The target of this design study was a bacterial protein containing a CENP-V/GFA domain, a fold whose members typically bind zinc through cysteine residues. The effects on binding described here came from structure prediction, not from measurement, and so did the structures themselves.

Target sequence: MIKHTGGCYCKNITYSSEYDPMLVFNCHCLTCKKISGEAISTAVTFYESEVEFSGDMQIFEYKGGSGKSVYKHFCENCGCRLITKVDLIEGFIYIPIGTFDDWNSFKPKVELWNEFKSDWVGEFDCVSTIFEDNGTLDRIQICLENLDQRE

The site was a mostly nonpolar face built from β-strands, among them the target's Leu23, Phe25, Phe92, Tyr94 and Leu112. Around it lay the loop at Gly65 and Ser66, the loop from Asp87 to Glu90, Trp113, Phe131, and a helical edge at Leu144 and Leu147 leading to the acidic Asp148 and Glu151.

The binder was a helical minibinder of 87 residues. Its first helix lay across the strands, with the second helix and the C-terminal helix on either side. Each mutant below was built on the running best, which at the outset was the starting design.

Starting design: GRKRERRKARRLLAAIALMAEALEHGDPGVSKEFYEKFEELHELAKEALEDPSKLKEAKKVIEEMFEIKPPHKMVDSFLEMFRSILQ

Here is the predicted structure of the unmutated complex.
């Protein structure tokens, strides 16, 4: 049974999944700002095998912090970004939350690179763990209880 | 039991996916050796889904990563998270 669907603005690219995501997170890093053009990037994480894509995507490849490649897949017709994959670890994909038809069913649980959070952005009630600023062991336990949302 | 150990493997994989984003899209100052250990941890976590005995090896790799990590709060938090998952 399909749980989630989405795609690009022009609908040339579509996808579906029968699974809930593994994790949803915000990233404030400088790279994500430049790639997205946004102050905050919110990504929904799946195993690659759990999402079926239709349509052809173009790929922008760059070297990540590891020196290995990061691949940003996007729609060449409308420019919408759809998938990030990384060579550092295979088998995962990261999907921008805004490409989901049901975008409001997801809430970020974790924030990364908080030291680059814009000073006008407050705290989010749904976020249980903040890395860089506020990663206490107590909050890590709460994050752990939400890391495997598939039970 | 086996269900508990499989849940640990799934949680470890989720934490690994999160850390990979942090490692590739910022600069925490980790070494090439650290990246190699992280990749090893990932492979062990995948294997642990079918063979829970691999979690003992994963624990060892996590401790090795502690020995070579840079002084960085986010890296510390992730490694503590990995350690906690396998408790």
């Amino acid at each position: 049974m399909i749980k989630h669907t989405g795609g690009c603005y022009c609908k040339n690219i579509t996808y579906s999944s029968e699974y809930d995501p593994m994790l949803v997170f915000n990233c404030h890093c400088l790279t994500c700002k430049k790639i997205s053009g946004e102050a905050i990037s919110t990504a929904v994480t799946f195993y690659e095998s759990e999402v079926e894509f239709s349509g052809d995507m173009q790929i922008f490849e760059y070297k990540g912090g590891s020196g290995k490649s990061v691949y940003k897949h996007f729609c060449e017709n409308c420019g919408c970004r759809l998938i990030t994959k990384v060579d550092l670890i295979e088998g995962f994909i990261y999907i921008p939350i805004g490409t989901f038809d049901d975008w409001n069913s997801f809430k970020p649980k974790v924030e990364l690179w908080n030291e680059f959070k814009s000073d006008w952005v407050g705290e989010f009630d749904c976020v249980s763990t903040i890395f860089e600023d506020n990663g206490t062991l107590d909050r890590i336990q709460i994050c752990l209880e939400n890391l495997d949302q598939r039970e | 039991g086996r269900k508990r150990e499989r849940r640990k493997a799934r949680r470890l994989l989720a934490a690994i996916a999160l850390m990979a984003e942090a490692l590739e899209h910022g600069d925490p100052g980790v070494s090439k050796e650290f990246y190699e250990k992280f990749e090893e941890l990932h492979e062990l976590a995948k294997e642990a889904l079918e063979d829970p005995s691999k979690l003992k090896e994963a624990k060892k790799v996590i401790e090795e990563m502690f020995e070579i990590k840079p002084p960085h709060k986010m890296v510390d938090s992730f490694l503590e998270m990995f350690r906690s998952i396998l408790q």

The first mutant carried a single swap in the first helix, A17M. A17M, compared with the running best, was predicted to reduce affinity for the target. Ala17 had packed against the target's Phe92, and its backbone hydrogen-bonded to Tyr94. Met17 kept that hydrogen bond and reached Leu23, Thr45, Ile89 and Tyr94, but the packing on Phe92 was lost, as was that of the binder's Ile16 on Ile89. The longer side chain was probably too bulky for so close a contact. The starting design remained the running best.

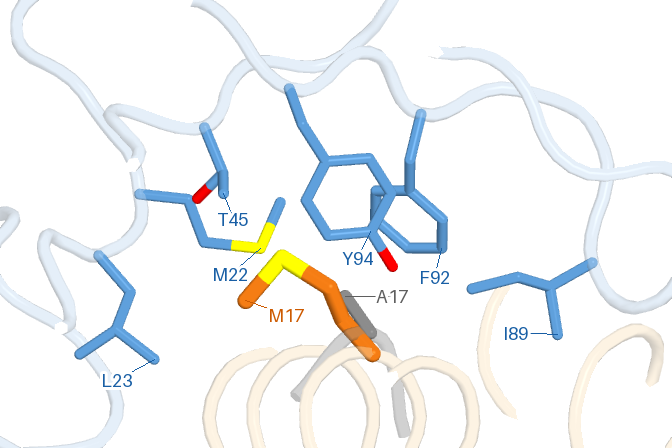
Close-up of A17M, with the old side chain in gray, the new one in orange and the target's Met22, Leu23, Thr45, Ile89, Phe92 and Tyr94 in blue. Dashes in these pictures mark polar contacts in a single prediction; the text goes by what most predictions agree on, which may be fewer bonds.

The next swap, S77L, lay in the C-terminal helix. With S77L, the overall complex was predicted to be just as tightly bound. Ser77 had packed on the target's Phe131, and Leu77 did the same without finding a new partner. The added nonpolar surface therefore seems to have gained little, and the running best did not change.

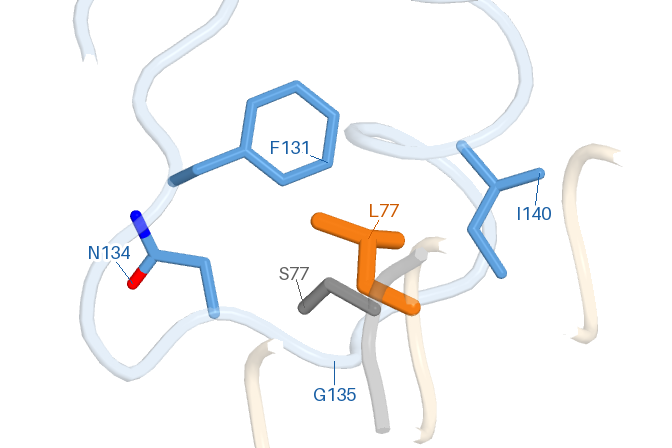
Close-up of S77L beside the target's Phe131, Asn134, Gly135 and Ile140.

Another mutant combined E21Y, H25Q, F38L and F78M. This variant was predicted to engage the target about as strongly as the running best did. Glu21 had packed on the target's Phe25 and Leu112; Tyr21 kept Phe25, lost Leu112, and added Cys27, Cys32, Thr84 and Tyr94. Gln25 retained the hydrogen bond to Tyr62. Elsewhere contact thinned: Leu38 only grazed Leu88 and Ile89, Met78 lost Leu112, and the binder's His42 lost its hydrogen bond to the backbone of Glu90. Gains around Tyr21 may have offset these losses, but the swaps were not separated. The running best stood.

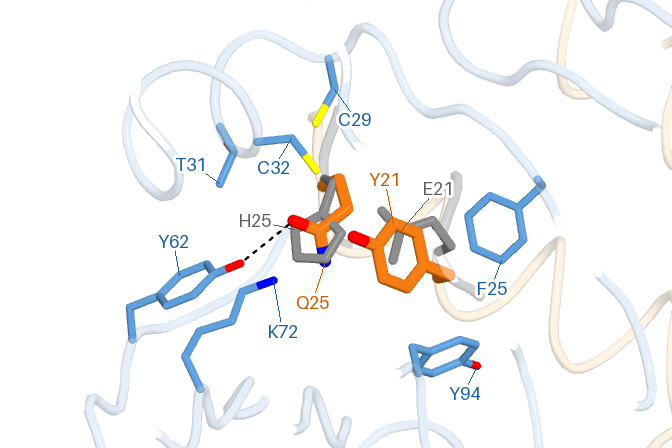
Close-up of E21Y and H25Q with the target's Phe25, Cys29, Thr31, Cys32, Tyr62, Lys72 and Tyr94.

L23H was a lone swap near the end of the first helix. L23H, compared with the running best, was predicted to reduce affinity for the target by a large margin. Leu23 had packed on the target's Leu88, whereas His23 made only slight contact with Gly65, Ser66 and Leu88. Nearby, the binder's Leu13 also lost Phe92. A polar ring is probably a poor substitute for leucine against a leucine partner. The starting design was kept.

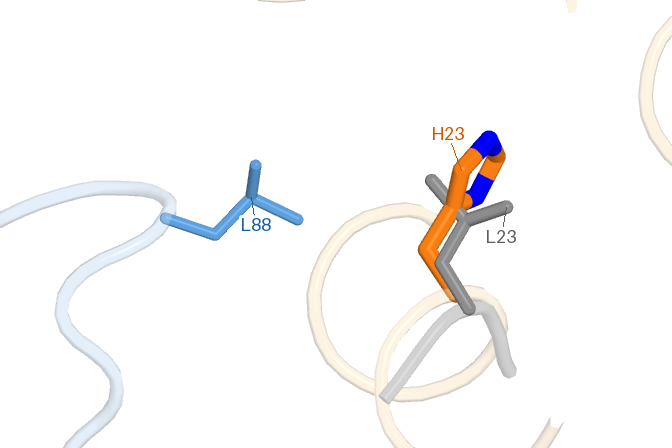
Close-up of L23H facing the target's Leu88.

L13K, L18F, G26P and I85W were then made together. With these swaps, the overall complex was predicted to be far more loosely bound. Leu13 had packed on the target's Tyr47 and Phe92, Leu18 on Leu23, Phe25, Val110 and Leu112, and Ile85 on Leu144, while Gly26 lay loosely near Gly65 and Trp113. The mutant's placement on the target was too uncertain for its new contacts to be read. Lysine's charge would suit the nonpolar surroundings of position 13 poorly, but no swap can be singled out. The running best was unchanged.

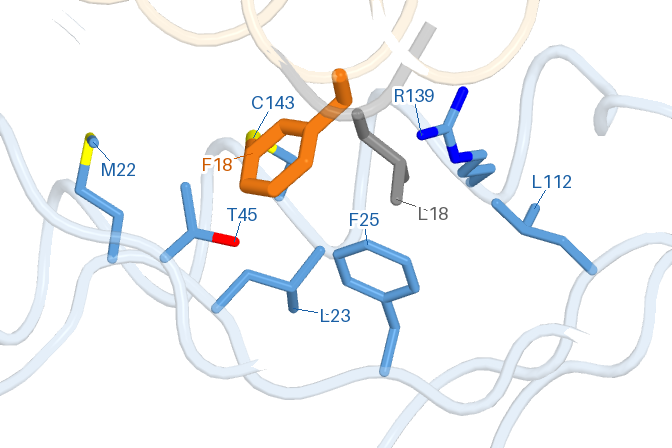
Close-up of L18F with the target's Met22, Leu23, Phe25, Thr45, Leu112, Arg139 and Cys143.

E39D shortened an acidic side chain in the second helix. The E39D variant was predicted to engage the target less strongly than the running best did. Glu39 had formed a salt bridge with the target's Lys68 and packed on Leu88. Asp39 lost the salt bridge and kept only a light touch on Leu88. The charge was the same, so the shorter reach was probably at fault. The mutant was not carried forward.

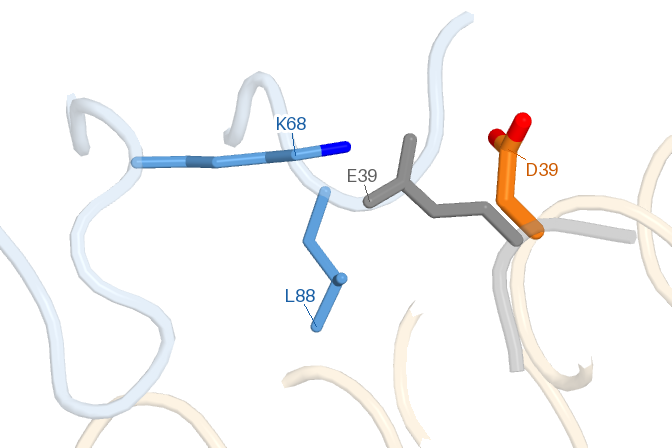
Close-up of E39D with the target's Lys68 and Leu88.

E24D, K32H and S77Y were combined next. Together, compared with the running best, they were predicted to reduce affinity for the target greatly. Asp24 kept most of what Glu24 had done at the target's Gly65–Ser66 loop, but its side chain no longer hydrogen-bonded to the backbone of Gly65. Position 32 had no steady contact before or after, and Tyr77 added Ile140 to Phe131. The binder's His25 lost its hydrogen bond to Tyr62. These modest changes do not fully explain so large a drop. The starting design still led.

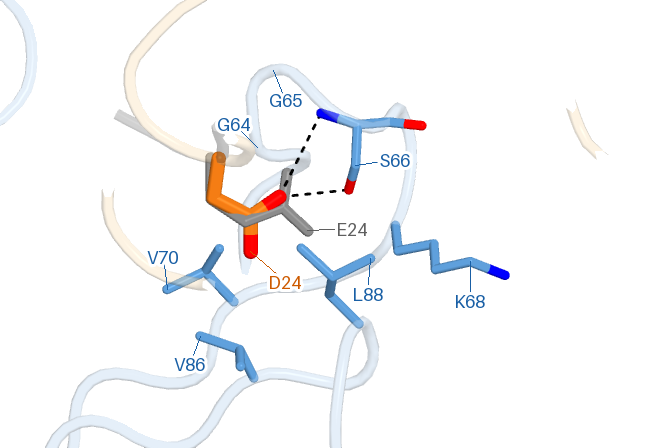
Close-up of E24D with the target's Gly64, Gly65, Ser66, Lys68, Val70, Val86 and Leu88.

E21W changed position 21 alone. With E21W, the overall complex was predicted to be more tightly bound. Where Glu21 had packed on the target's Phe25 and Leu112, Trp21 kept both and added Cys27, Cys32, Ala43, Thr84 and Tyr94. A large aromatic side chain probably suits this mostly nonpolar patch better than a charged one. E21W became the running best.

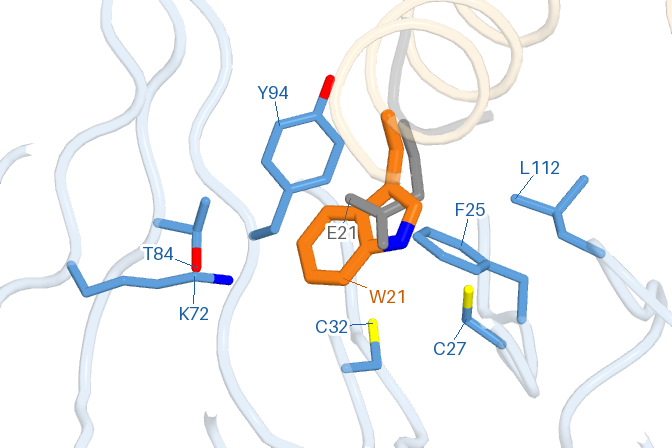
Close-up of E21W with the target's Phe25, Cys27, Cys32, Lys72, Thr84, Tyr94 and Leu112.

On that background, A14T, P28M, S77G and E80N were made together. This variant was predicted to engage the target more strongly than the running best did. Thr14 kept the packing of Ala14 on the target's Met22 and Leu147 and added Leu23. Met28, in the loop after the first helix, packed on Trp113, which Pro28 had only brushed. Gly77 loosened the contact with Phe131, and Asn80 came lightly against Ile140. The fuller nonpolar contact at Trp113 may have helped, though no swap was tested alone. All four were carried forward in the new running best.

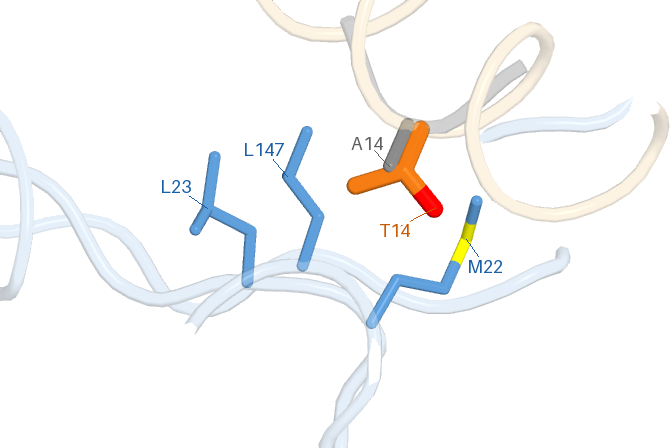
Close-up of A14T with the target's Met22, Leu23 and Leu147.

The following mutant joined A20G, F38Y and F78L. These swaps, compared with the running best, were predicted to preserve affinity for the target. Ala20 had packed on the target's Ile89, which Gly20 touched only lightly. Tyr38 held the contacts of Phe38 with Leu88 and Ile89, probably because it kept the aromatic ring. Leu78 stayed on Phe131 but gave up Leu112. The running best was retained.

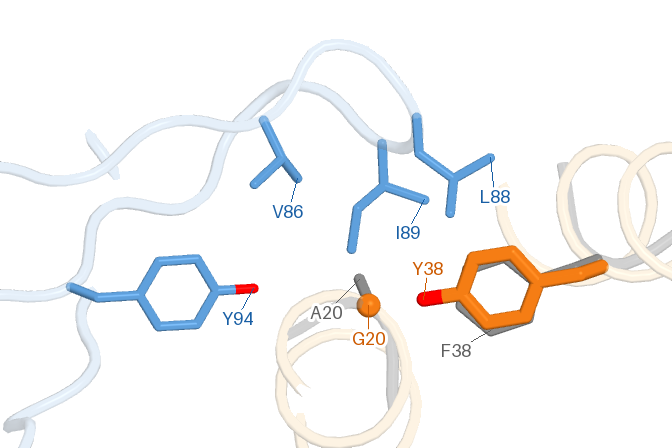
Close-up of A20G and F38Y with the target's Val86, Leu88, Ile89 and Tyr94.

L18P, E24H and G77A came next as a group. With them, the overall complex was predicted to be more loosely bound. Pro18 lost the target's Val110 and Phe131, which Leu18 had covered. His24 gave up the side-chain hydrogen bonds of Glu24 at Gly65 and Ser66 and bonded instead to the backbone of Asp87 and Leu88. Ala77 packed on Phe131 more firmly than Gly77 had. Proline tends to disrupt helices, which may have contributed, but the swaps were not separated. The running best stayed in place.

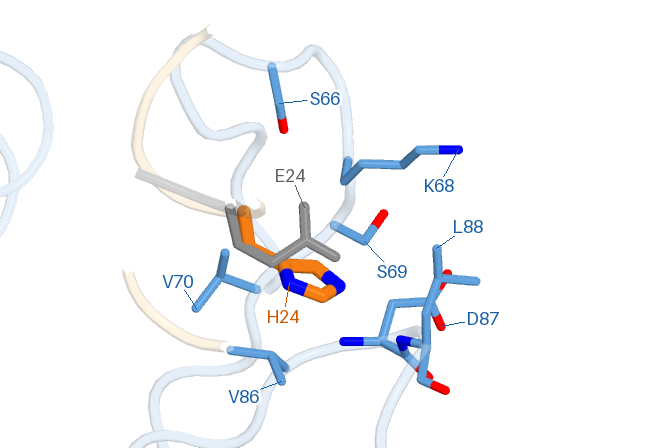
Close-up of E24H with the target's Ser66, Lys68, Ser69, Val70, Val86, Asp87 and Leu88.

A20V, Y35Q and I85V made up another mutant. This variant was predicted to engage the target about as strongly as the running best did. Val20 added the target's Val86 and Phe92 to Ile89. Gln35 hydrogen-bonded to the backbone of Ser66 where Tyr35 had used that of Gly65, and it lost the packing on Leu88. Val85 stayed on Leu144. Gains at position 20 may have balanced losses at position 35. No swap was carried forward.

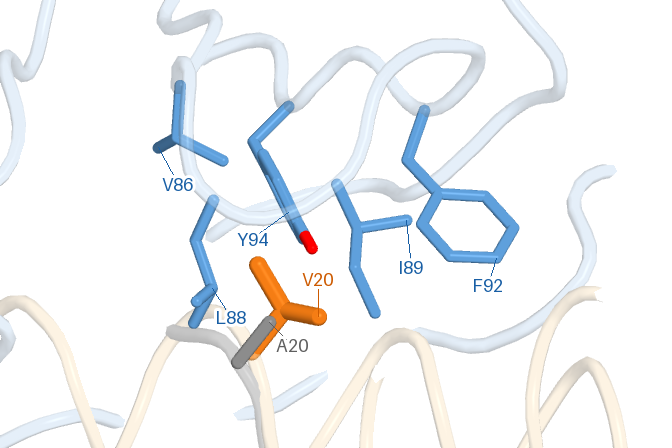
Close-up of A20V with the target's Val86, Leu88, Ile89, Phe92 and Tyr94.

R10Q was tested alone in the first helix. R10Q, compared with the running best, was predicted to preserve affinity for the target. Arg10 had formed a salt bridge with the target's Glu151; Gln10 lost it and made only slight contact with Tyr47. That salt bridge therefore probably contributed little. The running best held.

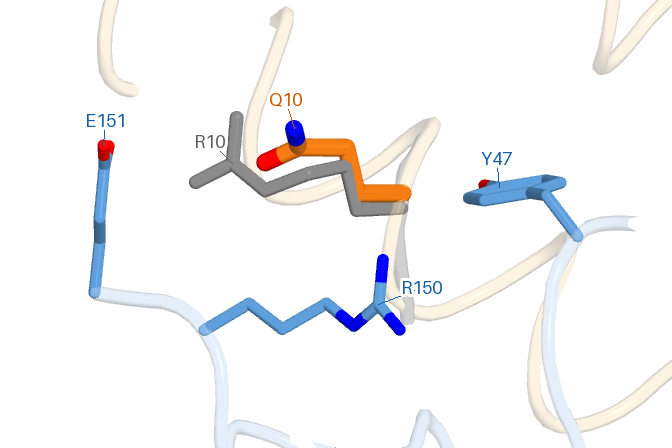
Close-up of R10Q with the target's Tyr47, Arg150 and Glu151.

R11A, L18Y, A20V and E24A were all placed in the first helix. With these swaps, the overall complex was predicted to be more loosely bound. Ala11 lost the salt bridge of Arg11 with the target's Asp148. Tyr18 kept every partner of Leu18 and added a hydrogen bond to the backbone of Glu111, and Val20 again reached Val86 and Phe92. Ala24 lost the side-chain hydrogen bonds to the Gly65–Ser66 loop, as a side chain without polar atoms must. That loss may have weighed most, but the group leaves it unproven. The running best was kept.

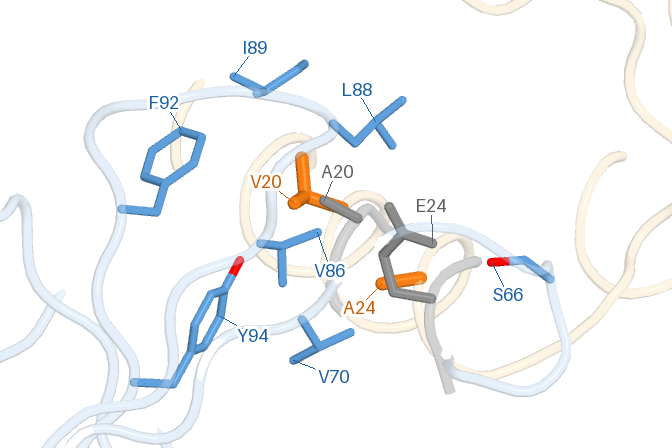
Close-up of A20V and E24A with the target's Ser66, Val70, Val86, Leu88, Ile89, Phe92 and Tyr94.

R10A, I16V, E43D and K46E were then combined. This variant was predicted to engage the target about as strongly as the running best did. Ala10 lost the salt bridge to the target's Glu151, and Glu46 lost the one Lys46 had made with Glu90. Val16 kept only slight contact with Ile89. Asp43 no longer sat close to Glu90, which may have relieved a mild repulsion. The running best did not move.

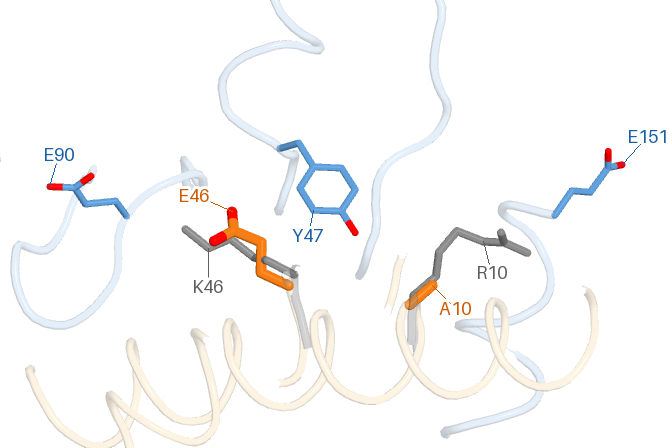
Close-up of R10A and K46E with the target's Tyr47, Glu90 and Glu151.

W21V, G77S and I85W formed the next mutant. Together, compared with the running best, they were predicted to reduce affinity for the target. Val21 still packed on the target's Phe25, Tyr94 and Leu112 but lost Cys27, Cys32, Ala43 and Thr84, all of which Trp21 had covered. Ser77 packed on Phe131, and Trp85 stayed on Leu144 as Ile85 had. Valine was probably too small to fill the patch around position 21. The running best remained.

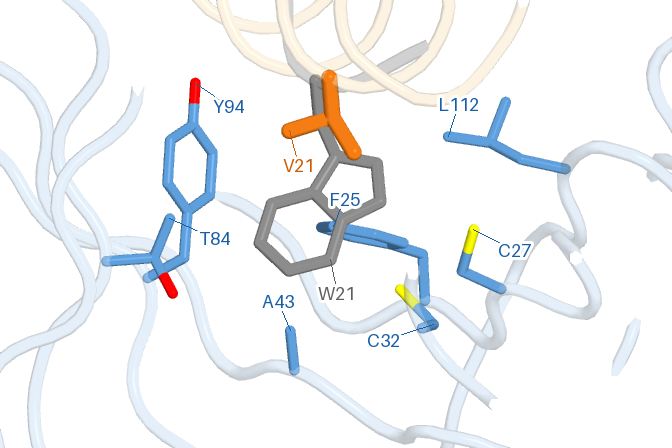
Close-up of W21V with the target's Phe25, Cys27, Cys32, Ala43, Thr84, Tyr94 and Leu112.

R11K, A15V and E39Q were introduced together. With these swaps, the overall complex was predicted to be more tightly bound. Lys11 still packed on the target's Asp148, though without the salt bridge of Arg11 and without Leu144. Val15, like Ala15, met Leu147 only lightly. Gln39 gave up the salt bridge with Lys68 but stayed on Leu88 and gained a hydrogen bond to its backbone, a change that may have helped. The group became the running best.

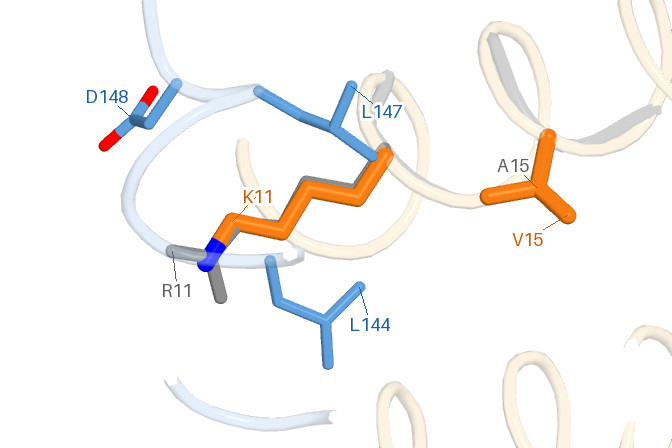
Close-up of R11K and A15V with the target's Leu144, Leu147 and Asp148.

This mutant was the overall best, with a predicted improvement over the starting design that was large. It combined E21W with A14T, P28M, S77G, E80N, R11K, A15V and E39Q.

Final design: GRKRERRKARKLLTVIALMAWALEHGDMGVSKEFYEKFQELHELAKEALEDPSKLKEAKKVIEEMFEIKPPHKMVDGFLNMFRSILQ

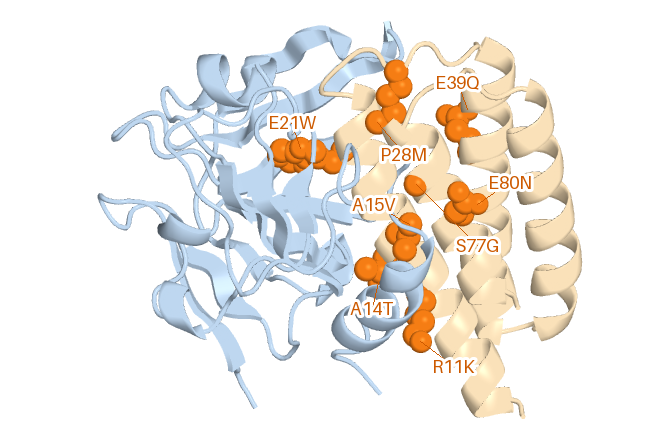
The whole final complex, with the target in pale blue, the binder in pale orange and the side chains that differ from the starting design as orange spheres.

Taken together, the predictions favored a binder that laid a nonpolar helix across the target's strands. Position 21 carried the clearest lesson. It called for a broad aromatic side chain over Phe25, the cysteines, Tyr94 and Leu112: tryptophan improved on glutamate by itself, and valine was part of a weaker group. Position 23 needed a nonpolar side chain against Leu88, since histidine alone was costly. Position 17 needed to stay small, as methionine there was unfavorable.

Other lessons were less certain because swaps came together. Leucine at position 18 was the safest choice, since phenylalanine, proline and tyrosine all appeared in weaker groups. So was glutamate at position 24, which held the Gly65–Ser66 loop; aspartate, histidine and alanine there all accompanied losses. Position 39 needed enough length to reach Leu88, as glutamine did and aspartate did not, and its salt bridge with Lys68 appeared dispensable. Threonine at position 14 and methionine at position 28 belonged to a favorable group.

Some positions were forgiving. The salt bridge from position 10 to Glu151 could be lost without a predicted cost, and leucine in place of serine at position 77 changed little. What the predictions advised against was a polar swap at position 23, a side chain too small for the patch at position 21 and, more tentatively, a charge at position 13 or a proline at position 18.